Engineer: The target is a PqqD family protein from Bacillota: MKVKKDFVARKVGDSDIVVATGKAVKHFNGYITLNETGRFLWDLLGRDVAETELVDKMLEEYDVERETAERDVKNFLNVLAENGILEK

The starting binder is a nanobody, numbered sequentially along its chain: QVQLQESGGGLVQAGGSLRLSCAASGRTDEILVMGWFRKAPGKEREFVAAIFFSGFMTYYADSVKGRFAFSRDNAKNTVYLQMNSLKPEDTAVYYCVASRYFNLMLGPPKGEAYWGQGTQVTVSS

Structure prediction before any mutation:
């Protein structure tokens, strides 16, 4: 799974902001801000990656328990999927 | 089993600021997302902002772009909505919502959410 090319992250001040571009603008009437960890996951989704790889990368980068990383990654991906941001 | 208490509403002049708070208590381990909706007289309830439990993502409606900032204090199970550059059209009752499931555009599914009592925000011209 990976993020659609129609969604781009830009740094604006202290925040990373995701906005829709192209045809996705018609279907996305807001914007998302990402914290540091959210941007880390977003960047990994710039290519096709498995959910388990995202979890492994979080465990390598952050001092978190596996169960917490699994829950957080799953929830992050679910939100992106529900809002049409992920490629199937 | 989750109770939500909003605070911070009030009367403010246009261009002013208010900070809303929503404290969650009870079985907060069921909460994945917290958000704010608002209801003005004669209008349907409008999505304002949502923040995810981990703080990874915050989503804002276009109507509040650049003016509102949503944050979470994980240690206190409290979320804050900083509202700047307020306009008369921001006048509404603001409701805090918490849910295990949350679509950013539609909000939580019916019966899957906890709602606060609401706090009035009035912006005078």
């Amino acid at each position: 799974m990976k993020v659609k090319k129609d969604f781009v992250a830009r740094k604006v001040g202290d925040s990373d902001i995701v906005v829709a571009t192209g045809k996705a603008v018609k279907h996305f009437n807001g914007y998302i801000t990402l914290n540091e960890t959210g941007r880390f996951l977003w960047d990994l989704l710039g290519r096709d990656v498995a959910e388990t790889e995202l979890v492994d990368k979080m465990l390598e980068e952050y001092d978190v328990e596996r169960e917490t990383a699994e829950r957080d990654v799953k929830n992050f991906l679910n939100v992106l999927a529900e809002n049409g941001i992920l490629e199937k | 089993q989750v109770q939500l208490q909003e605070s911070g509403g009030g009367l403010v002049q246009a261009g002013g600021s208010l900070r809303l708070s929503c404290a969650a208590s009870g079985r907060t381990d069921e909460i994945l997302v917290m958000g704010w909706f608002r209801k003005a007289p004669g209008k349907e309830r409008e999505f304002v902002a949502a923040i995810f439990f981990s703080g990874f993502m915050t989503y804002y409606a276009d109507s509040v772009k650049g003016r509102f900032a949503f944050s979470r204090d994980n240690a206190k199970n409290t979320v804050y909505l900083q509202m700047n550059s307020l306009k008369p059209e921001d006048t509404a009752v603001y409701y805090c919502v918490a849910s295990r499931y949350f679509n950013l555009m539609l909000g939580p599914p019916k019966g899957e959410a906890y709602w606060g009592q609401g706090t009035q925000v009035t912006v005078s011209s």

Analyst: All structures and effects on binding here are computed predictions, plausible guesses rather than measurements.

Engineer: The first design makes the binder mutation M57V. What does the methionine touch, and what happens?

Analyst: Met57, in CDR2, lies against the target's hydrophobic Ile32, Leu34, Phe76, Val79 and Leu80. Valine is expected to leave affinity about the same, so it is not kept. It reaches only Ile32 and Phe76, which suggests that a compact nonpolar side chain can manage without covering the whole patch.

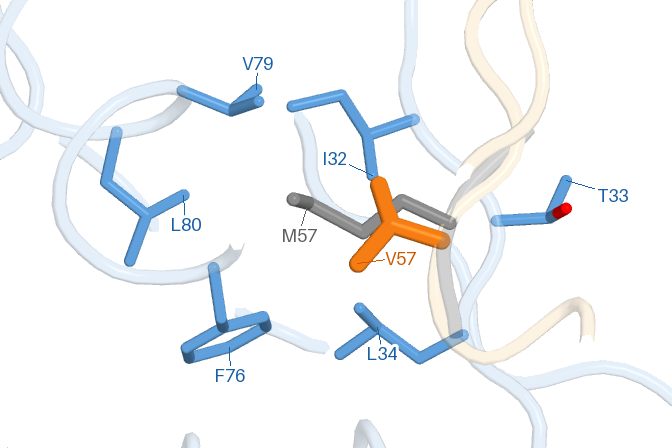
M57V near target Ile32, Leu34 and Phe76, with the old side chain gray, the new one orange and target residues blue. Only one of the repeated predictions is pictured each time, with dashes for its possible hydrogen bonds; a bond that most other predictions lack is treated as absent in the text.

Engineer: What about L104Y in CDR3, where leucine rests against the target's Asn83?

Analyst: Predicted affinity hardly moves, and Leu104 stays. Tyrosine keeps that contact, reaches target Phe28 and makes a backbone hydrogen bond to Asn83, but these additions bring no evident benefit.

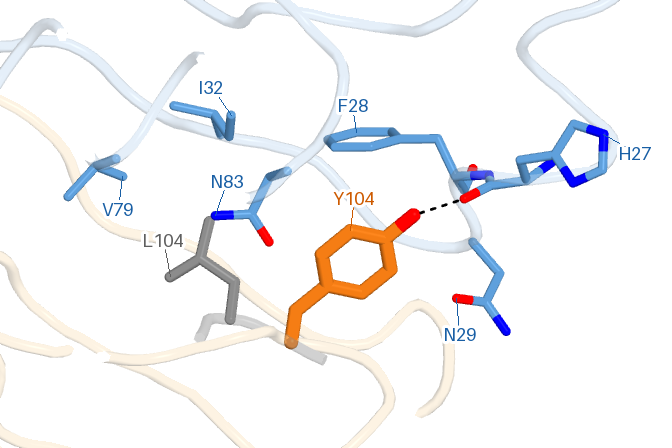
L104Y beside target Phe28 and Asn83.

Engineer: Suppose G55L is combined with L104K.

Analyst: Gly55, in CDR2, hydrogen-bonds through its backbone to target Asn35, while Leu104 meets target Asn83. The pair is expected to reduce affinity. Neither new residue can be placed reliably, and the cost could come from either mutation.

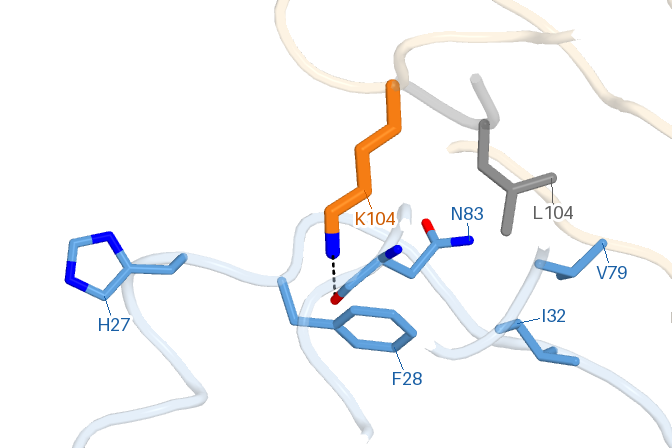
L104K with target Phe28, Val79 and Asn83.

Engineer: How do S54R and M57Y fare together in CDR2?

Analyst: Ser54 only grazes the target's Asn35 and Asp72, whereas Met57 covers the hydrophobic patch. Weaker binding is predicted, with no dependable picture of the new contacts. A rigid tyrosine ring may fit the patch poorly, though the arginine could also be responsible.

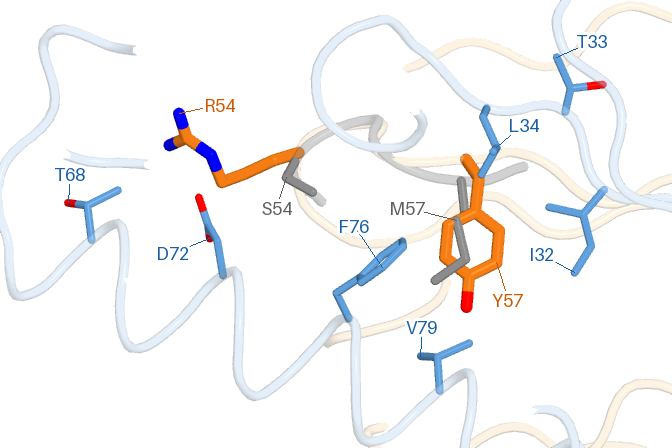
S54R and M57Y with target Ile32, Leu34, Asp72 and Phe76.

Engineer: And T58F? This CDR2 threonine shares a backbone hydrogen bond with the target's Thr33.

Analyst: That mutation is expected to reduce affinity. Where the phenylalanine sits is uncertain. Thr33 belongs to a target strand, and the beta-branched threonine may be better at supporting the extended backbone that pairs with it.

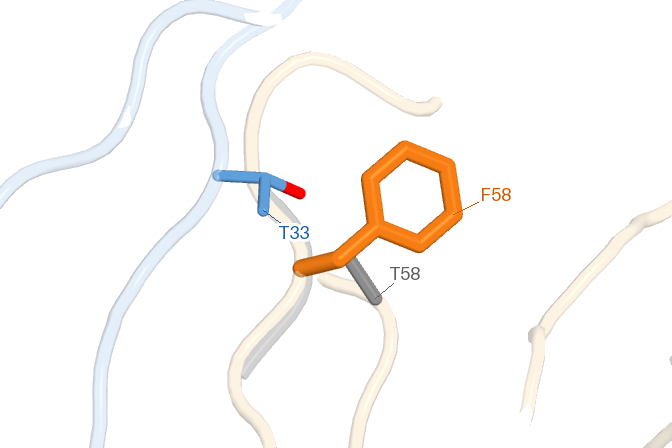
T58F next to target Thr33.

Engineer: What does M57P do, in place of the methionine on the hydrophobic patch?

Analyst: Predicted affinity falls, and the proline's contacts are unresolved. Proline restricts the backbone, so it plausibly distorts a stretch where both neighbors, binder Phe56 and Thr58, hydrogen-bond to the target's main chain.

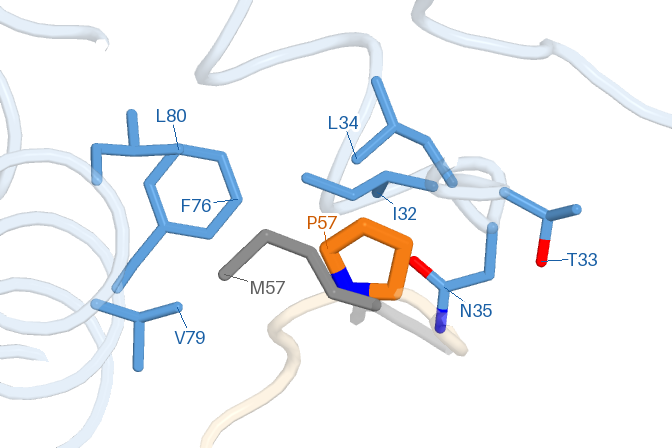
M57P laid onto the earlier design's pose, near target Ile32, Leu34 and Phe76.

Engineer: What happens next door with F56N?

Analyst: Phe56 pairs its backbone with target Asn35 and sets its ring among the target's helical residues Thr37, Gly38, Leu41, Asp72 and Phe76. Asparagine is expected to reduce affinity. No trustworthy arrangement emerges, but a small polar amide probably cannot fill the space the ring occupies.

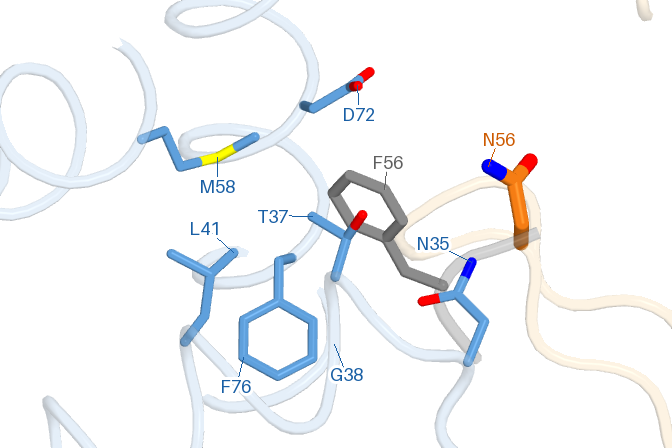
F56N among target Thr37, Leu41, Asp72 and Phe76.

Engineer: And if F56D replaces the same ring in that pocket?

Analyst: This too is predicted to bind more weakly than the starting design. The aspartate has no settled position. It presumably sacrifices the same packing, and may also bring a negative charge close to target Asp72.

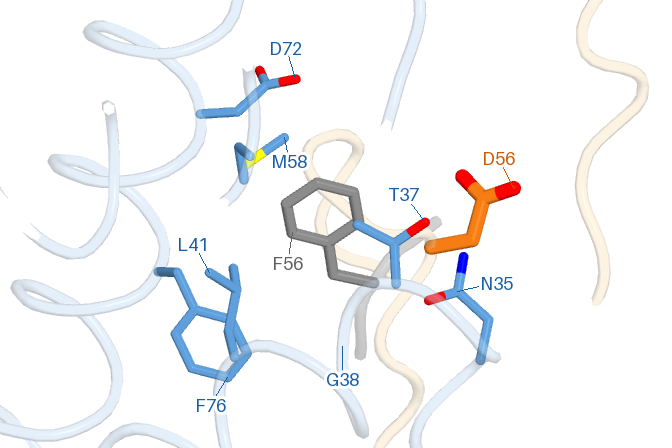
F56D laid onto the earlier design's pose, near target Leu41, Asp72 and Phe76.

Engineer: Take G55L with L104I, changing the residues that contact target Asn35 and Asn83.

Analyst: Reduced affinity is expected, so the starting sequence remains the best design so far. The new contacts cannot be read with confidence. Both designs containing G55L lose ground, which casts suspicion on that leucine, but neither isolates it.

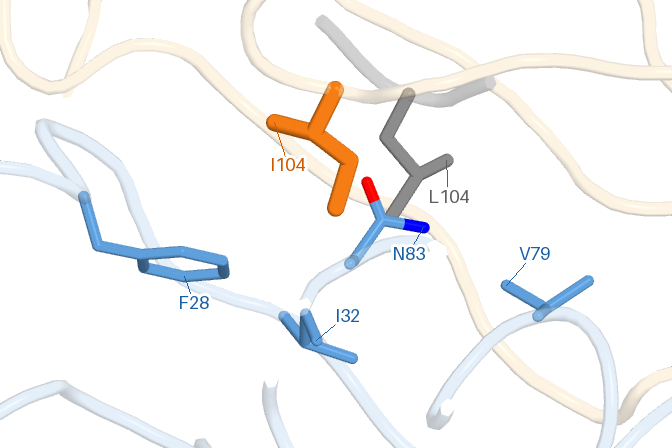
L104I with target Phe28, Val79 and Asn83.

Engineer: What about F56W together with F102P?

Analyst: Phe56 occupies the pocket between the target's helices, and Phe102, in CDR3, just brushes target Glu82. The combination is expected to enhance affinity and becomes the best design so far. Trp56 keeps the backbone bond to Asn35 and most pocket contacts, losing Gly38 but reaching the target's Met58 and Val73. Pro102 meets target Asn75 and Val79.

Elsewhere, binder Asn103 and Leu106 gain contact with Glu82, binder Leu32 shifts from Asn75 to target Arg71, and binder Tyr59 leaves target Phe28 and Gly30. The larger ring may fill the pocket better and proline may steady CDR3, but their contributions cannot be separated.

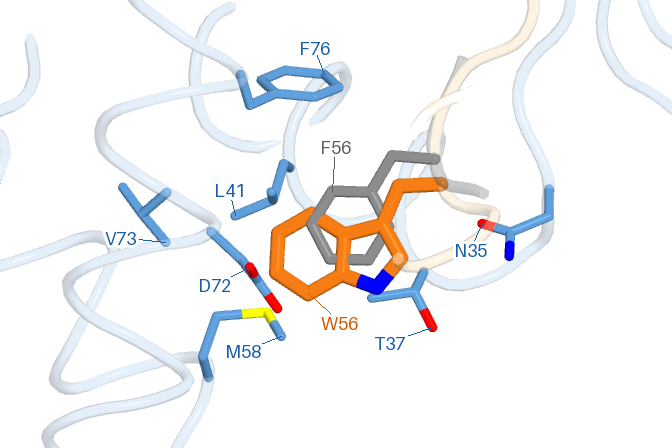
F56W among target Leu41, Met58, Val73 and Phe76.

Engineer: With those two carried forward, what does G55Q do to the glycine that bonds to target Asn35?

Analyst: No real change in affinity is expected, so glycine stays. Glutamine preserves the backbone bond while some contacts elsewhere shift. The position apparently does not require glycine, perhaps because its interaction runs through the main chain.

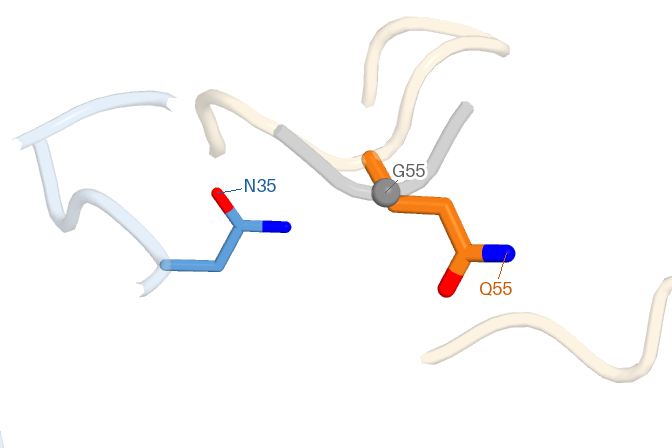
G55Q beside target Asn35.

Engineer: Consider W56S with L106D. Trp56 fills the pocket, and Leu106 in CDR3 leans on target Glu82.

Analyst: That design is expected to reduce affinity sharply, and it is dropped. Neither replacement has a reliable placement. Serine would probably leave the pocket largely empty, and aspartate could repel Glu82, so either or both may be to blame.

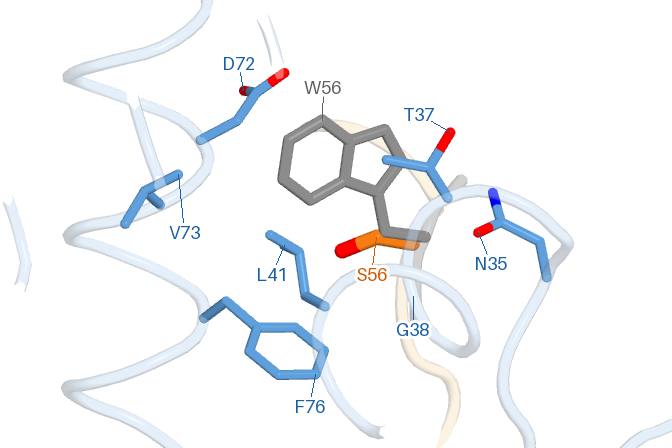
W56S among target Leu41, Val73 and Phe76.

Engineer: How about M57I? The methionine still touches target Ile32, Leu34, Phe76, Val79 and Leu80.

Analyst: Isoleucine is expected to enhance affinity greatly, giving a new best design so far. It contacts just Ile32, Leu34 and Phe76. Around it, binder Trp56 picks up target Gly38, and binder Leu32 and Tyr59 return to target Asn75 and Phe28, while CDR3 gives up some packing.

A branched, less flexible side chain may suit this extended backbone while still reaching Leu34, which valine misses. However, the valine design lacks Trp56 and Pro102, and the contacts alone do not explain so large a gain.

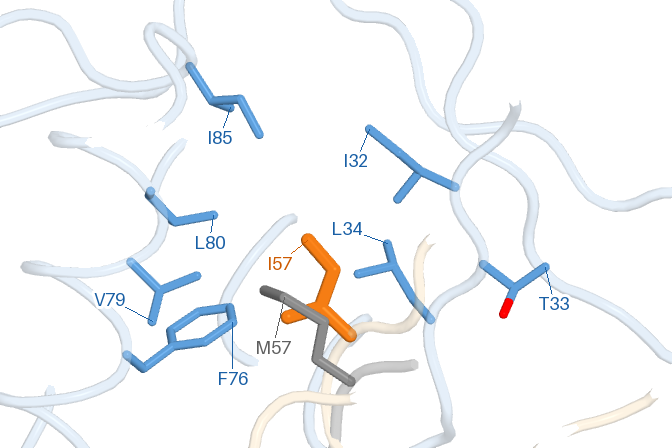
M57I against target Ile32, Leu34 and Phe76.

Engineer: Keeping Ile57, what follows from M105A? That CDR3 methionine now only skims target Asn83.

Analyst: Predicted affinity declines, so Met105 is retained. Alanine skims Asn83 too, but binder Tyr101 loses its hydrogen bond and packing with target Glu82, and Trp56 loses target Val73. The methionine may act indirectly by supporting the loop's shape.

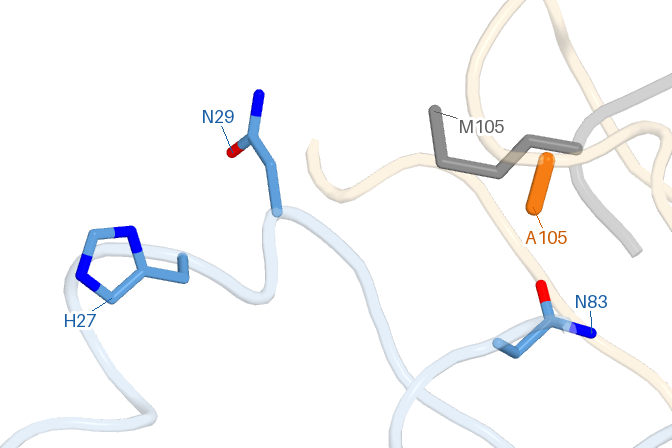
M105A near target His27, Asn29 and Asn83.

Engineer: And N103V, in the same loop? The asparagine makes only glancing contact with target Glu82 and Asn83.

Analyst: A large reduction in affinity is expected, and the mutation is rejected. Valine makes no consistent contact with the target. Binder Tyr101 again loses Glu82, and binder Tyr59 loses a hydrogen bond to the backbone of target Gly30. Asparagine may allow a loop conformation that valine disfavors, since its direct contacts seem too slight to account for the loss.

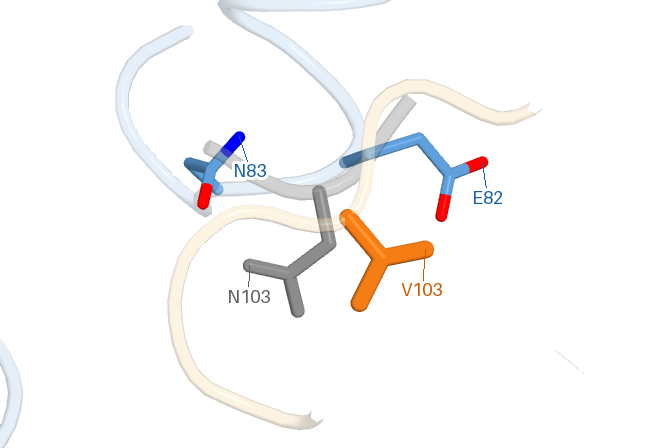
N103V near target Glu82 and Asn83.

Engineer: What does F52Y do? This CDR2 ring lies along the target's helix at Asn75, Phe76 and Val79.

Analyst: Adding the hydroxyl is expected to reduce affinity, so Phe52 stays. Of those partners, tyrosine keeps only Val79. Binder Ile57 trades target Ile32 for Val79, Trp56 trades packing at target Val73 for Asn35, and Tyr101 loses its hydrogen bond to Glu82. The hydroxyl may fit poorly against this largely nonpolar surface and unsettle its neighbors.

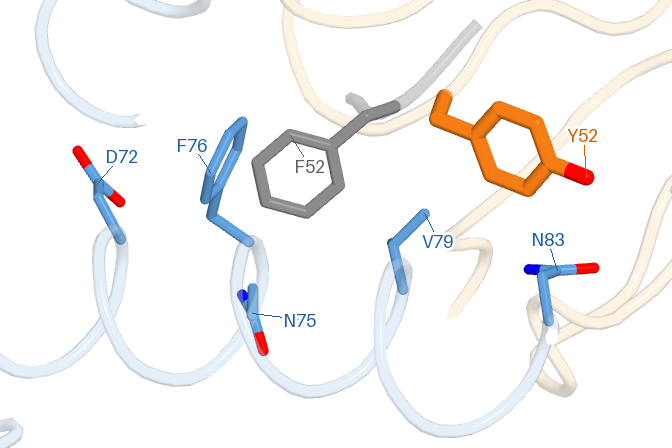
F52Y beside target Asn75, Phe76 and Val79.

Engineer: Which design comes out best overall?

Analyst: The one carrying F56W, M57I and F102P. It is expected to bind far more tightly than the starting design, though confidence in its modelled interface is moderate. Its sequence is: QVQLQESGGGLVQAGGSLRLSCAASGRTDEILVMGWFRKAPGKEREFVAAIFFSGWITYYADSVKGRFAFSRDNAKNTVYLQMNSLKPEDTAVYYCVASRYPNLMLGPPKGEAYWGQGTQVTVSS

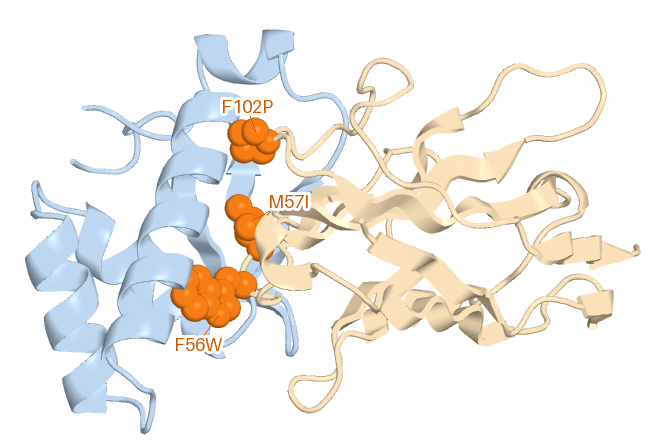
The whole final complex, with the target pale blue, the binder pale orange and the side chains changed by F56W, M57I and F102P as orange spheres.

Engineer: So what does this target want from a binder?

Analyst: The predictions favor an extended binder segment whose backbone at positions 56, 58 and 60 pairs with the target's Asn35, Thr33 and Tyr31. Along it, they favor a large aromatic at 56 for the pocket between the helices, isoleucine at 57 for the hydrophobic patch, and threonine over phenylalanine at 58. Nearby, phenylalanine suits 52 better than tyrosine.

In CDR3, Tyr101, Pro102 and Leu104 cover the target's Val79, Glu82 and Asn83, although Pro102 and Trp56 are supported only as a pair. Asn103 and Met105 appear worth keeping despite their sparse contacts, while glutamine at 55 and tyrosine at 104 are tolerated. The predictions argue against small polar or acidic residues at 56, proline at 57 and, less certainly, leucine at 55.